# Designing a minibinder for a DUF1801 protein

The target is a DUF1801 domain-containing protein from Caulobacteraceae, possibly just one domain of it. The site spans strands carrying Ser33, Arg54 and His63, loops carrying Lys43, Trp49 and Tyr59, and helical Met65 and Tyr68.

Target sequence: MTDFAALRDALILRLRRAAPGMRTVGEGEGGVSLTSDWRSPLKPDAPMWFGGVRVGKAYVSYHLMPVYTHPALAAKISPALRRRMQGKSCFNFKAHDEALFDELEALTREGAALYGQPYPGG

Starting binder, 67 residues: GRVAEEVLKEYPDFSPEARERLRNFAELYGDLENVIRAFARALREAEKNPEIDEDKAFDKLPEYYFQ

Here is the predicted structure of the unmutated complex.
């Protein structure tokens, strides 16, 4: 049992609630991983990864691929939340922060709307 | 899982530790081959740079994902 279980669960709740159309492709004590139905022209053979929550050694990470693929979304990230970023799509937390989690949820909801289009055909 | 074993064939010189790390990682991302491949690339970088650990490699996955 880790100190991060409650933090993990709080972040998973925000992710799933903000992006209910994404599919779970991995789930366990280490976190959750979600994919979209979208297939990028650059990688058409597989659905594009959307994001997830991962329990690490030093922090819990919240990955949100839309902030990497959509610069206009990344531009909306507050200075406070940006200070939790490592890389271009990962937000790292050691403790609960309701205001930052509210912002993440809003970014995730907008990202889900921007990230995927319905698959053509079928 | 199966995806991890297929990716490991492309990295025959990974250490036993790196192999185990990739297998453990794939438990969360079993169907996302591109993410698992990105992590394998990150593990290769970590073998050459002691400043890169698993968490830092994971945080930069998007940069490896589109390679």
């Amino acid at each position: 049992m880790t100190d991060f279980a409650a933090l993990r669960d709080a972040l998973i709740l925000r992710l799933r609630r903000a992006a209910p159309g994404m599919r779970t492709v991995g789930e366990g004590e280490g976190g959750v991983s979600l994919t979209s139905d979208w297939r990028s022209p650059l990688k058409p053979d597989a659905p594009m990864w959307f994001g997830g929550v991962r329990v690490g050694k030093a922090y819990v990470s919240y990955h949100l691929m839309p902030v990497y693929t959509h610069p206009a979304l990344a531009a909306k990230i507050s200075p406070a939340l940006r200070r939790r970023m490592q890389g271009k799509s990962c937000f790292n937390f050691k403790a609960h922060d309701e205001a930052l989690f509210d912002e993440l949820e809003a970014l995730t909801r907008e990202g889900a709307a921007l990230y995927g289009q319905p698959y053509p055909g079928g | 899982g199966r995806v991890a074993e297929e990716v490991l064939k492309e990295y025959p010189d990974f250490s036993p530790e790196a192999r185990e790390r990739l297998r453990n990682f794939a438990e969360l991302y079993g169907d996302l081959e591109n993410v698992i491949r990105a992590f394998a690339r990150a593990l290769r970088e970590a073998e050459k740079n002691p400043e890169i650990d698993e968490d830092k490699a994971f945080d930069k996955l998007p940069e490896y994902y589109f390679q």

All structures and outcomes here come from computation, with nothing measured in a laboratory. Each variant is compared with the working design, the best so far, and its replacements are kept only if it ranks better. Replaced residues always belong to the binder, and the partners they contact belong to the target.

## Glu54 to Gln

Q: Binder Glu54, in helix 4, forms a salt bridge with target Arg54. Does its charge matter?

A: The variant ranks about the same. Gln54 makes no lasting contact, so this bridge seems dispensable.

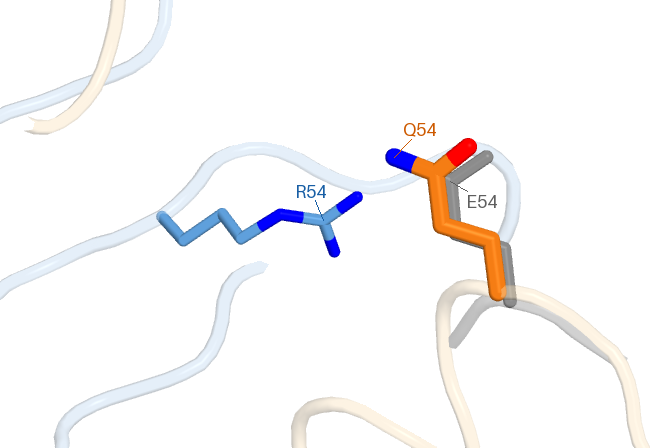
Glu54 to Gln beside target Arg54, with the old side chain gray, the new one orange and target residues blue. Each close-up shows one of several predicted models, with close polar atoms joined by dashes; the text follows the consensus of the predictions, so the two can differ.

## Asp55 to Gln

Q: Neighboring Asp55 also pairs with Arg54, lies against Gly56 and Tyr59, and hydrogen-bonds to the Lys57 backbone. What does an amide do here?

A: It gives a better predicted binder, the new working design. Gln55 loses the salt bridge but bonds to the Tyr59 backbone, which its longer side chain probably reaches more easily.

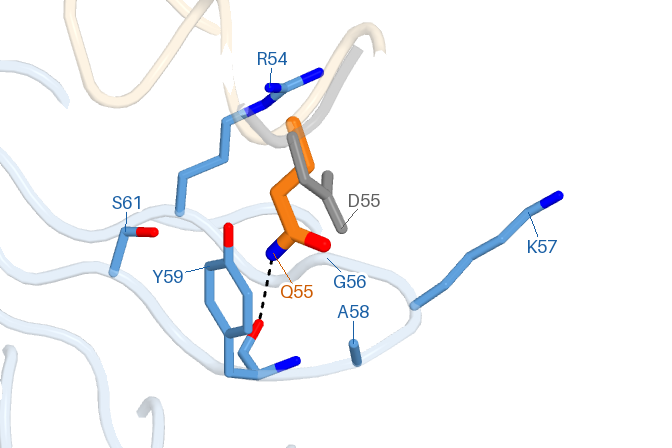
Asp55 to Gln near target Arg54, Lys57 and Tyr59.

## Leu61 to Phe, Pro62 to Met

Q: In helix 4, Leu61 rests on Trp49, and Pro62 on His63, Met65, Tyr68 and Ser89. How do larger side chains fare?

A: They rank far worse, with no reliable placement of the binder. Crowding at either position is a possible cause.

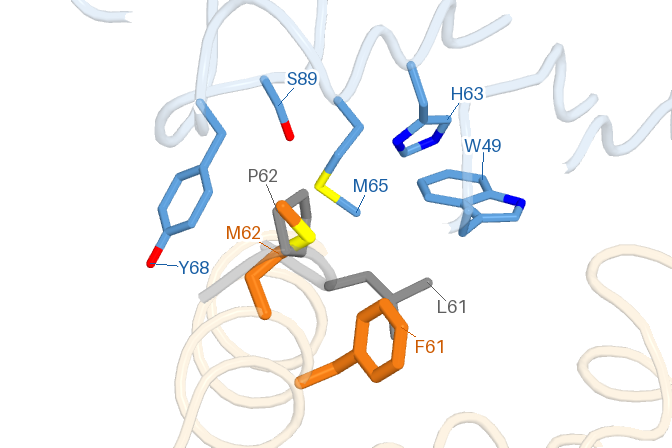
Leu61 to Phe and Pro62 to Met near target Trp49, His63 and Tyr68.

## Leu28 to Arg, Tyr65 to Leu

Q: Leu28, in helix 2, grazes the target's turn around Glu27. Tyr65, in helix 4, contacts Lys43, Met48, Trp49 and Met65 and bonds to the Trp49 backbone. What follows from replacing both?

A: The variant is a far poorer predicted binder, with an uncertain binding mode. Leucine lacks tyrosine's ring and hydroxyl, a plausible cost, though Arg28 may contribute.

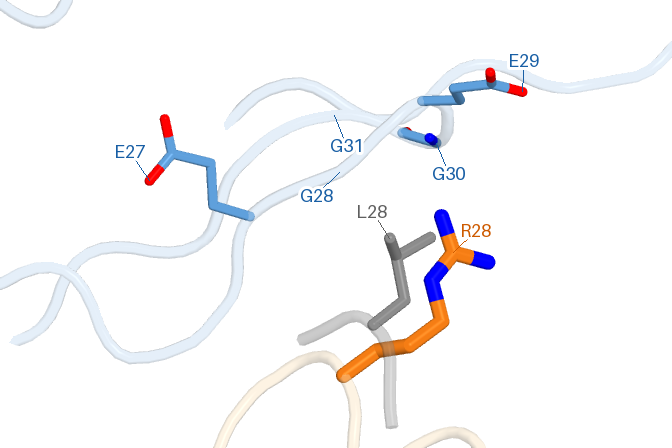
Leu28 to Arg beside target residues Glu27 through Gly31.

## Leu28 to Tyr, Gln55 to Met, Pro62 to Thr, Glu63 to Asn

Q: Leu28 skims that turn, Gln55 holds the Tyr59 backbone, Pro62 meets His63 and Tyr68, and Glu63 brushes Tyr68 and Lys88. What happens when they change together?

A: The design ranks far worse and cannot be placed dependably. Methionine cannot reproduce glutamine's hydrogen bond, but any of these replacements could be responsible.

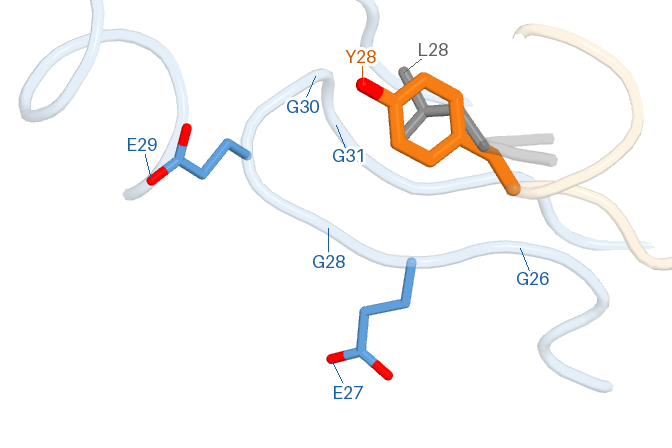
Leu28 to Tyr near target Gly26 through Gly31, with the variant laid onto the earlier pose.

## Phe58 to Trp

Q: Phe58, in helix 4, lies against Arg54 and His63. What does a bigger ring bring?

A: The ranking is essentially unchanged. Trp58 also reaches Trp49, so there seems to be room, without evident benefit.

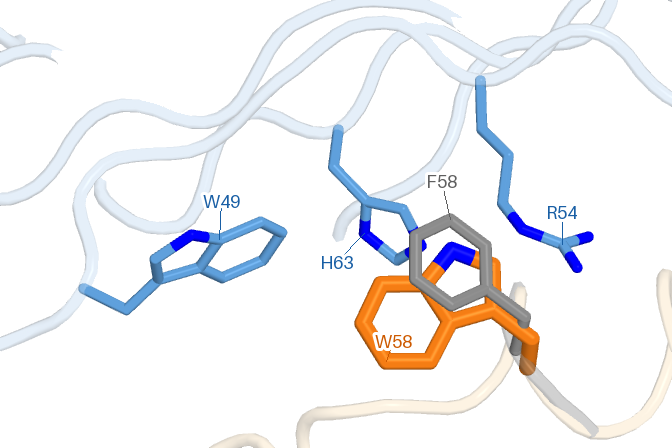
Phe58 to Trp among target Trp49, Arg54 and His63.

## Phe58 to Lys, Asp59 to Lys

Q: Beside Phe58, Asp59 hydrogen-bonds to Tyr59, Ser61, Gln86 and Asn92. How do lysines fare at both positions?

A: They are predicted to destabilize the complex greatly, and no trustworthy pose emerges. Lys58 would put positive charge near Arg54, while Lys59 cannot accept hydrogen bonds as aspartate does.

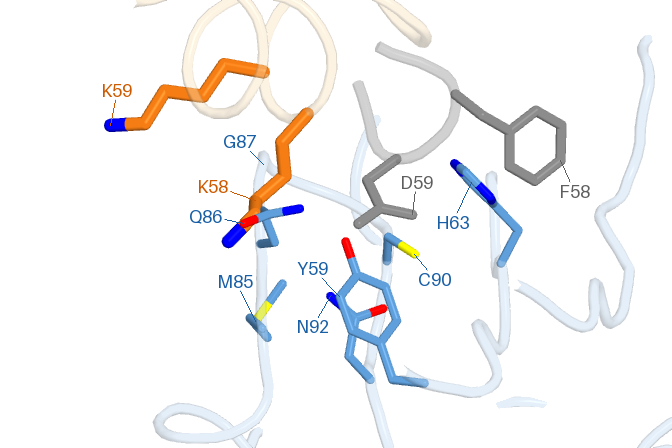
Phe58 to Lys and Asp59 to Lys near target Tyr59, His63 and Asn92, with the variant laid onto the earlier pose.

## Leu28 to Asp, Leu32 to Ile

Q: Leu28 only skims the turn, while Leu32, in a loop, touches Val25 and Thr35. What does this pair do?

A: It ranks better and is carried forward. Asp28 forms a backbone-to-backbone hydrogen bond with target Glu27, Ile32 retains Val25, and binder Tyr29 bonds to the Val53 backbone. Together they may seat helix 2 better against the strands.

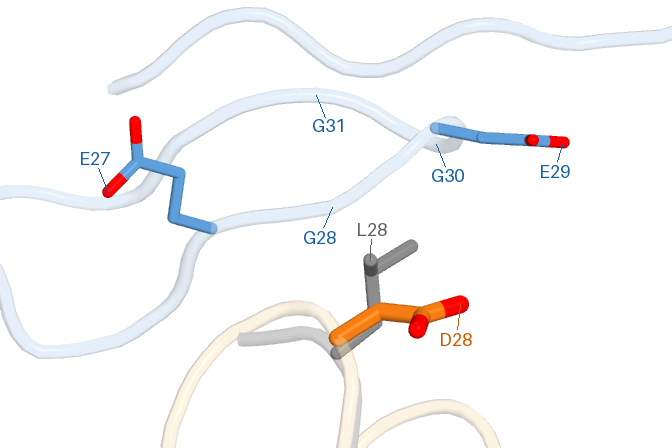
Leu28 to Asp beside target Glu27 through Gly31.

## Asn24 to Ser, Phe39 to Tyr, Lys56 to Glu

Q: Asn24 in helix 2 has no regular partner, Phe39 in helix 3 brushes Arg54, and Lys56 in helix 4 brushes Tyr59 and Gln86. Do such peripheral positions matter?

A: This combination is a far poorer predicted binder, with no dependable pose. The sparse original contacts do not explain why.

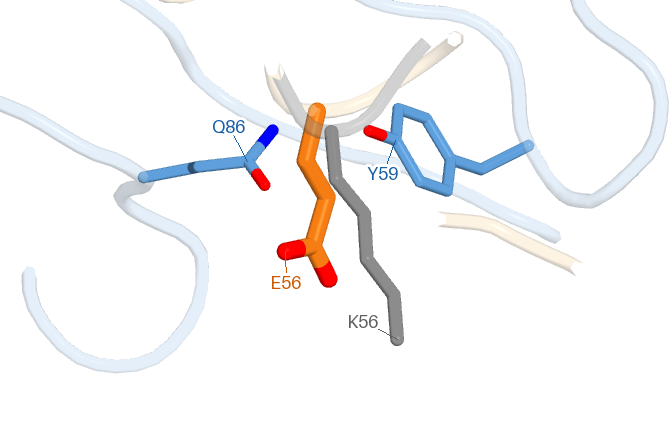
Lys56 to Glu near target Tyr59 and Gln86.

## Val35 to Leu, Lys56 to Glu, Pro62 to Gly

Q: Val35, in helix 3, rests on Trp49, Lys56 remains peripheral, and Pro62 meets Tyr68 and Ser89. What is the combined effect?

A: The variant ranks far better and becomes the working design. Leu35 keeps Trp49, while Glu56 and Gly62 touch the target only lightly. Removing proline may relax helix 4, or leucine may fit better, but the contacts cannot decide.

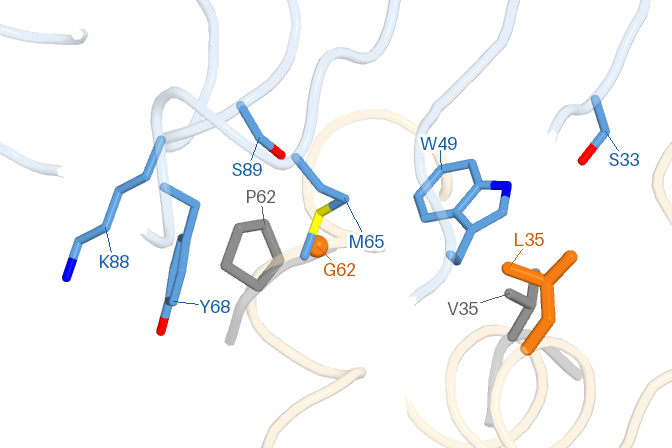
Pro62 to Gly and Val35 to Leu near target Trp49, Tyr68 and Ser89.

## Glu63 to Val, Tyr65 to Asp, Gln67 to Met

Q: Glu63 contacts Lys88, Tyr65 covers Met48 and Trp49, and terminal Gln67 grazes Lys43. How does this reworked end fare?

A: It ranks worse. The binder shifts, bringing Val63 onto Trp49 and Met65, and Met67 onto Met48 and Tyr68, while Asp65 has no stable partner. The new packing apparently fails to compensate for what is lost.

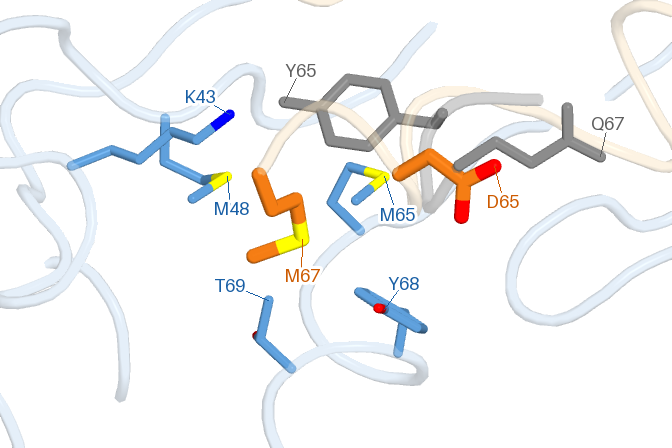
Tyr65 to Asp and Gln67 to Met near target Lys43, Met48 and Tyr68, with the old binder laid onto the new pose.

## Glu27 to Lys, Phe39 to Tyr, Lys48 to Glu, Phe66 to Met

Q: Binder Glu27 and Lys48 lack consistent contacts, Phe39 grazes Arg54, and Phe66 covers a patch including Leu42, Met48, Met65 and Tyr68. What results?

A: A better predicted binder, which is kept. Met66 retains those partners, Lys27 approaches target Glu27, Tyr39 still grazes Arg54, and Glu48 stays clear. Binder Tyr65 gains hydrogen bonds with Lys43 and Pro47, perhaps because flexible methionine lets it settle, though no replacement is isolated.

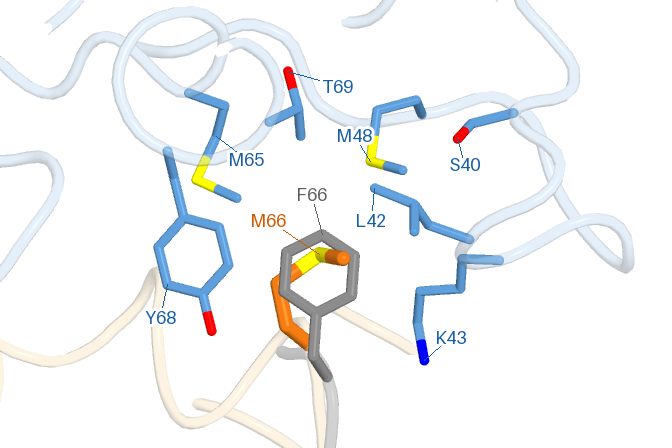
Phe66 to Met among target Leu42, Met48, Met65 and Tyr68.

## Gln55 to Arg, Leu61 to Phe

Q: Gln55 now bonds to the backbone of Lys57, Ala58 and Tyr59, and Leu61 still rests on Trp49. How do bulkier residues compare?

A: They rank far worse. Phe61 keeps Trp49, but Arg55 merely leans on Ala58 and Tyr59. The missing hydrogen bonds are a likely cost, although phenylalanine may share the blame.

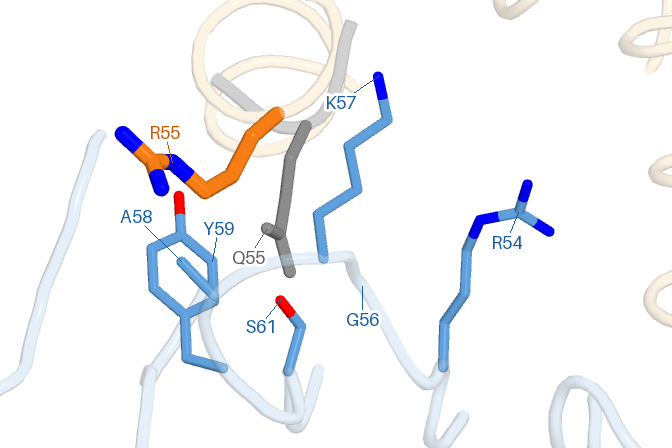
Gln55 to Arg near target Lys57, Ala58 and Tyr59.

## Asp28 to Met, Asn34 to Arg, Gln55 to Asp, Gly62 to Met

Q: Asp28 and Gln55 bond to target backbone, Asn34 in helix 3 touches Lys43, and Gly62 skims Trp49 and His63. What do these replacements bring?

A: A large predicted destabilization. The pose moves, with Met28 reaching Val32, Met62 meeting Trp49 and Asp55 regaining Arg54, while binder Tyr29 loses several strand contacts. Arg34 sits near the like-charged Lys43, so repulsion may combine with crowding.

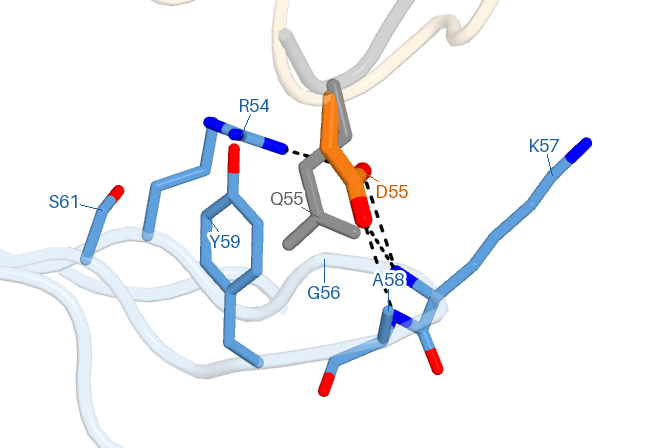
Gln55 to Asp near target Arg54, Lys57 and Tyr59.

## Gly30 to Ala

Q: Binder Gly30, in a loop, lightly touches Val25 and Gly26. Does a methyl group make a difference?

A: Yes, the variant ranks worse. Ala30 additionally brushes Ser33, but binder Asp28 and Tyr29 lose their backbone bonds to Glu27 and Ser33. Glycine's small size or flexibility probably permits that close approach.

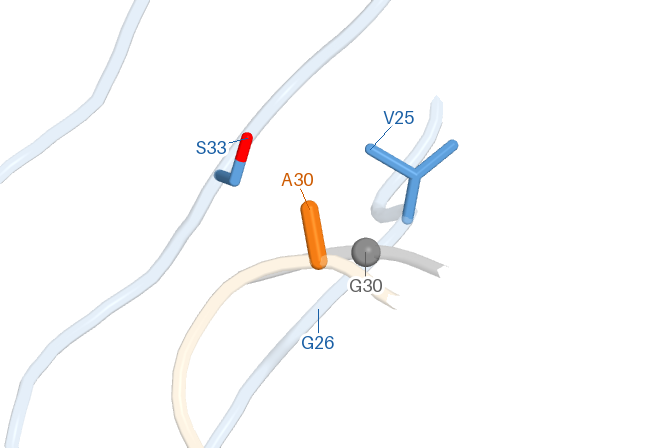
Gly30 to Ala beside target Val25, Gly26 and Ser33.

## Tyr29 to Ser, Phe58 to Tyr, Leu61 to Ser, Tyr65 to Asp

Q: Tyr29 spans Val32, Ser33, Trp49, Gly52 and Arg54. Phe58 contacts Arg54, Ser61 and His63, while Leu61 and Tyr65 meet Trp49. What if all become more polar?

A: The result is a far poorer predicted binder. In a shifted pose, Ser29 bonds to Ser33 and Arg54, Tyr58 keeps His63, binder Ser61 loses contact, and Asp65 moves to Tyr68 and Ser89. Uncovering Trp49 is probably costly.

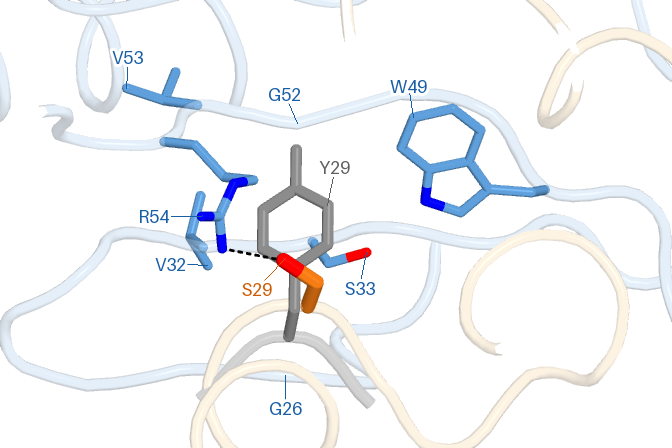
Tyr29 to Ser near target Ser33, Trp49 and Arg54.

## Asn24 to Ser, Asn34 to Asp

Q: Asn24 still has no regular partner, and Asn34 lies against Lys43. What comes of replacing both?

A: The pair is predicted to stabilize the complex and is retained. Ser24 hydrogen-bonds to Arg54, and Asp34 forms a salt bridge with Lys43. Either could explain the gain.

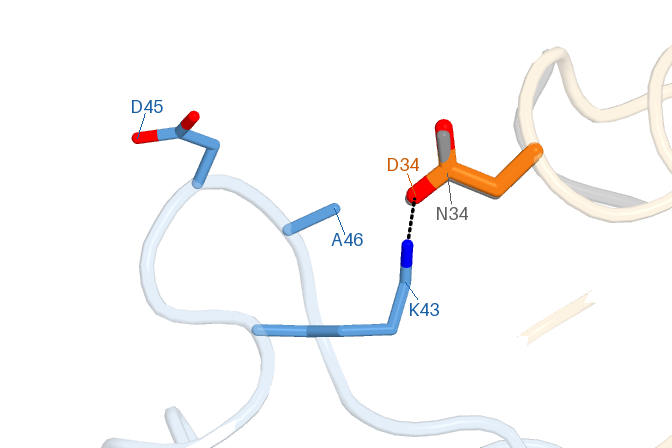
Asn34 to Asp near target Lys43, Asp45 and Ala46.

## Asp59 to Tyr, Tyr65 to Asp

Q: Asp59 bonds to Tyr59, Ser61, His63 and Asn92, and Tyr65 to Lys43, Pro47 and Trp49. Can they trade side chains?

A: The swap ranks far worse, leaving the binder's position uncertain. It probably crowds a polar pocket while stripping a ring from a hydrophobic patch.

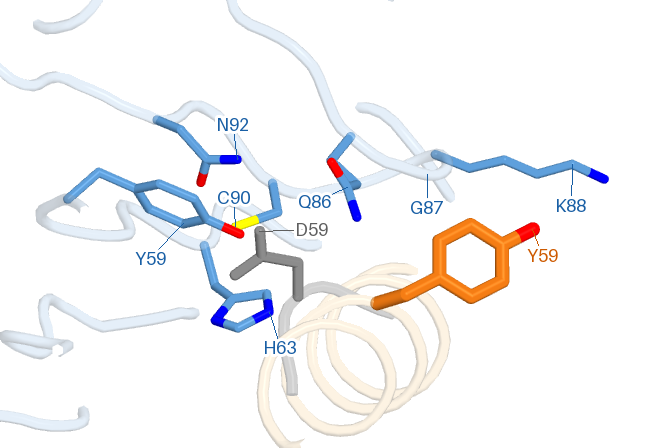
Asp59 to Tyr near target Tyr59, His63 and Asn92, with the variant laid onto the earlier pose.

## What this target wants

The best design is the one that adds Ser24 and Asp34. It ranks far better than the start, with a confidently predicted interface.

Final binder: GRVAEEVLKEYPDFSPEARERLRSFAKDYGDIEDLIRAYARALREAEENPEIDEQEAFDKLGEYYMQ

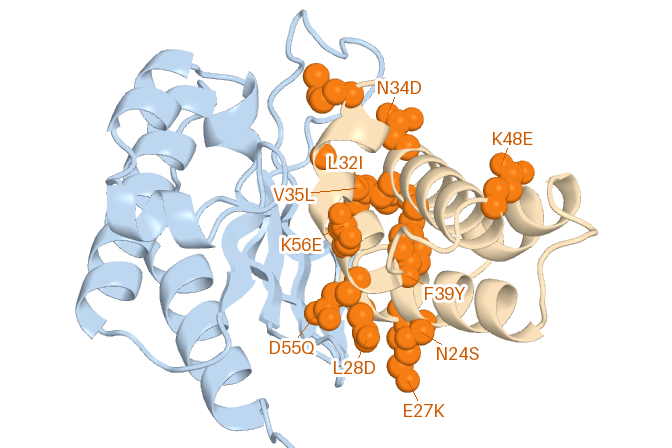
The final complex, with the target pale blue, the binder pale orange and side chains that differ from the start as orange spheres.

The predictions favor hydrophobic cover for target Trp49, supplied by binder Tyr29, Leu35, Leu61 and Tyr65, with Met66 over target Met48 and Tyr68. Binder position 58 accepts phenylalanine or tryptophan against target Arg54 and His63.

Among polar contacts, they favor binder Gln55 against the backbone of target residues 57 to 59, and Asp59 near target Ser61 and Asn92. Binder Asp28, Ser24 and Asp34 suit target Glu27, Arg54 and Lys43, respectively. Glycine is favored at binder position 30 and probably at 62.

The predictions argue against removing the rings of binder Tyr29 or Tyr65, adding bulk at 61 or 62, and placing positive charge at 34, 55, 58 or 59. Most of this evidence comes from grouped replacements, and context matters: binder Ser24, Tyr39 and Glu56 rank far worse when introduced together, yet all appear in the best design.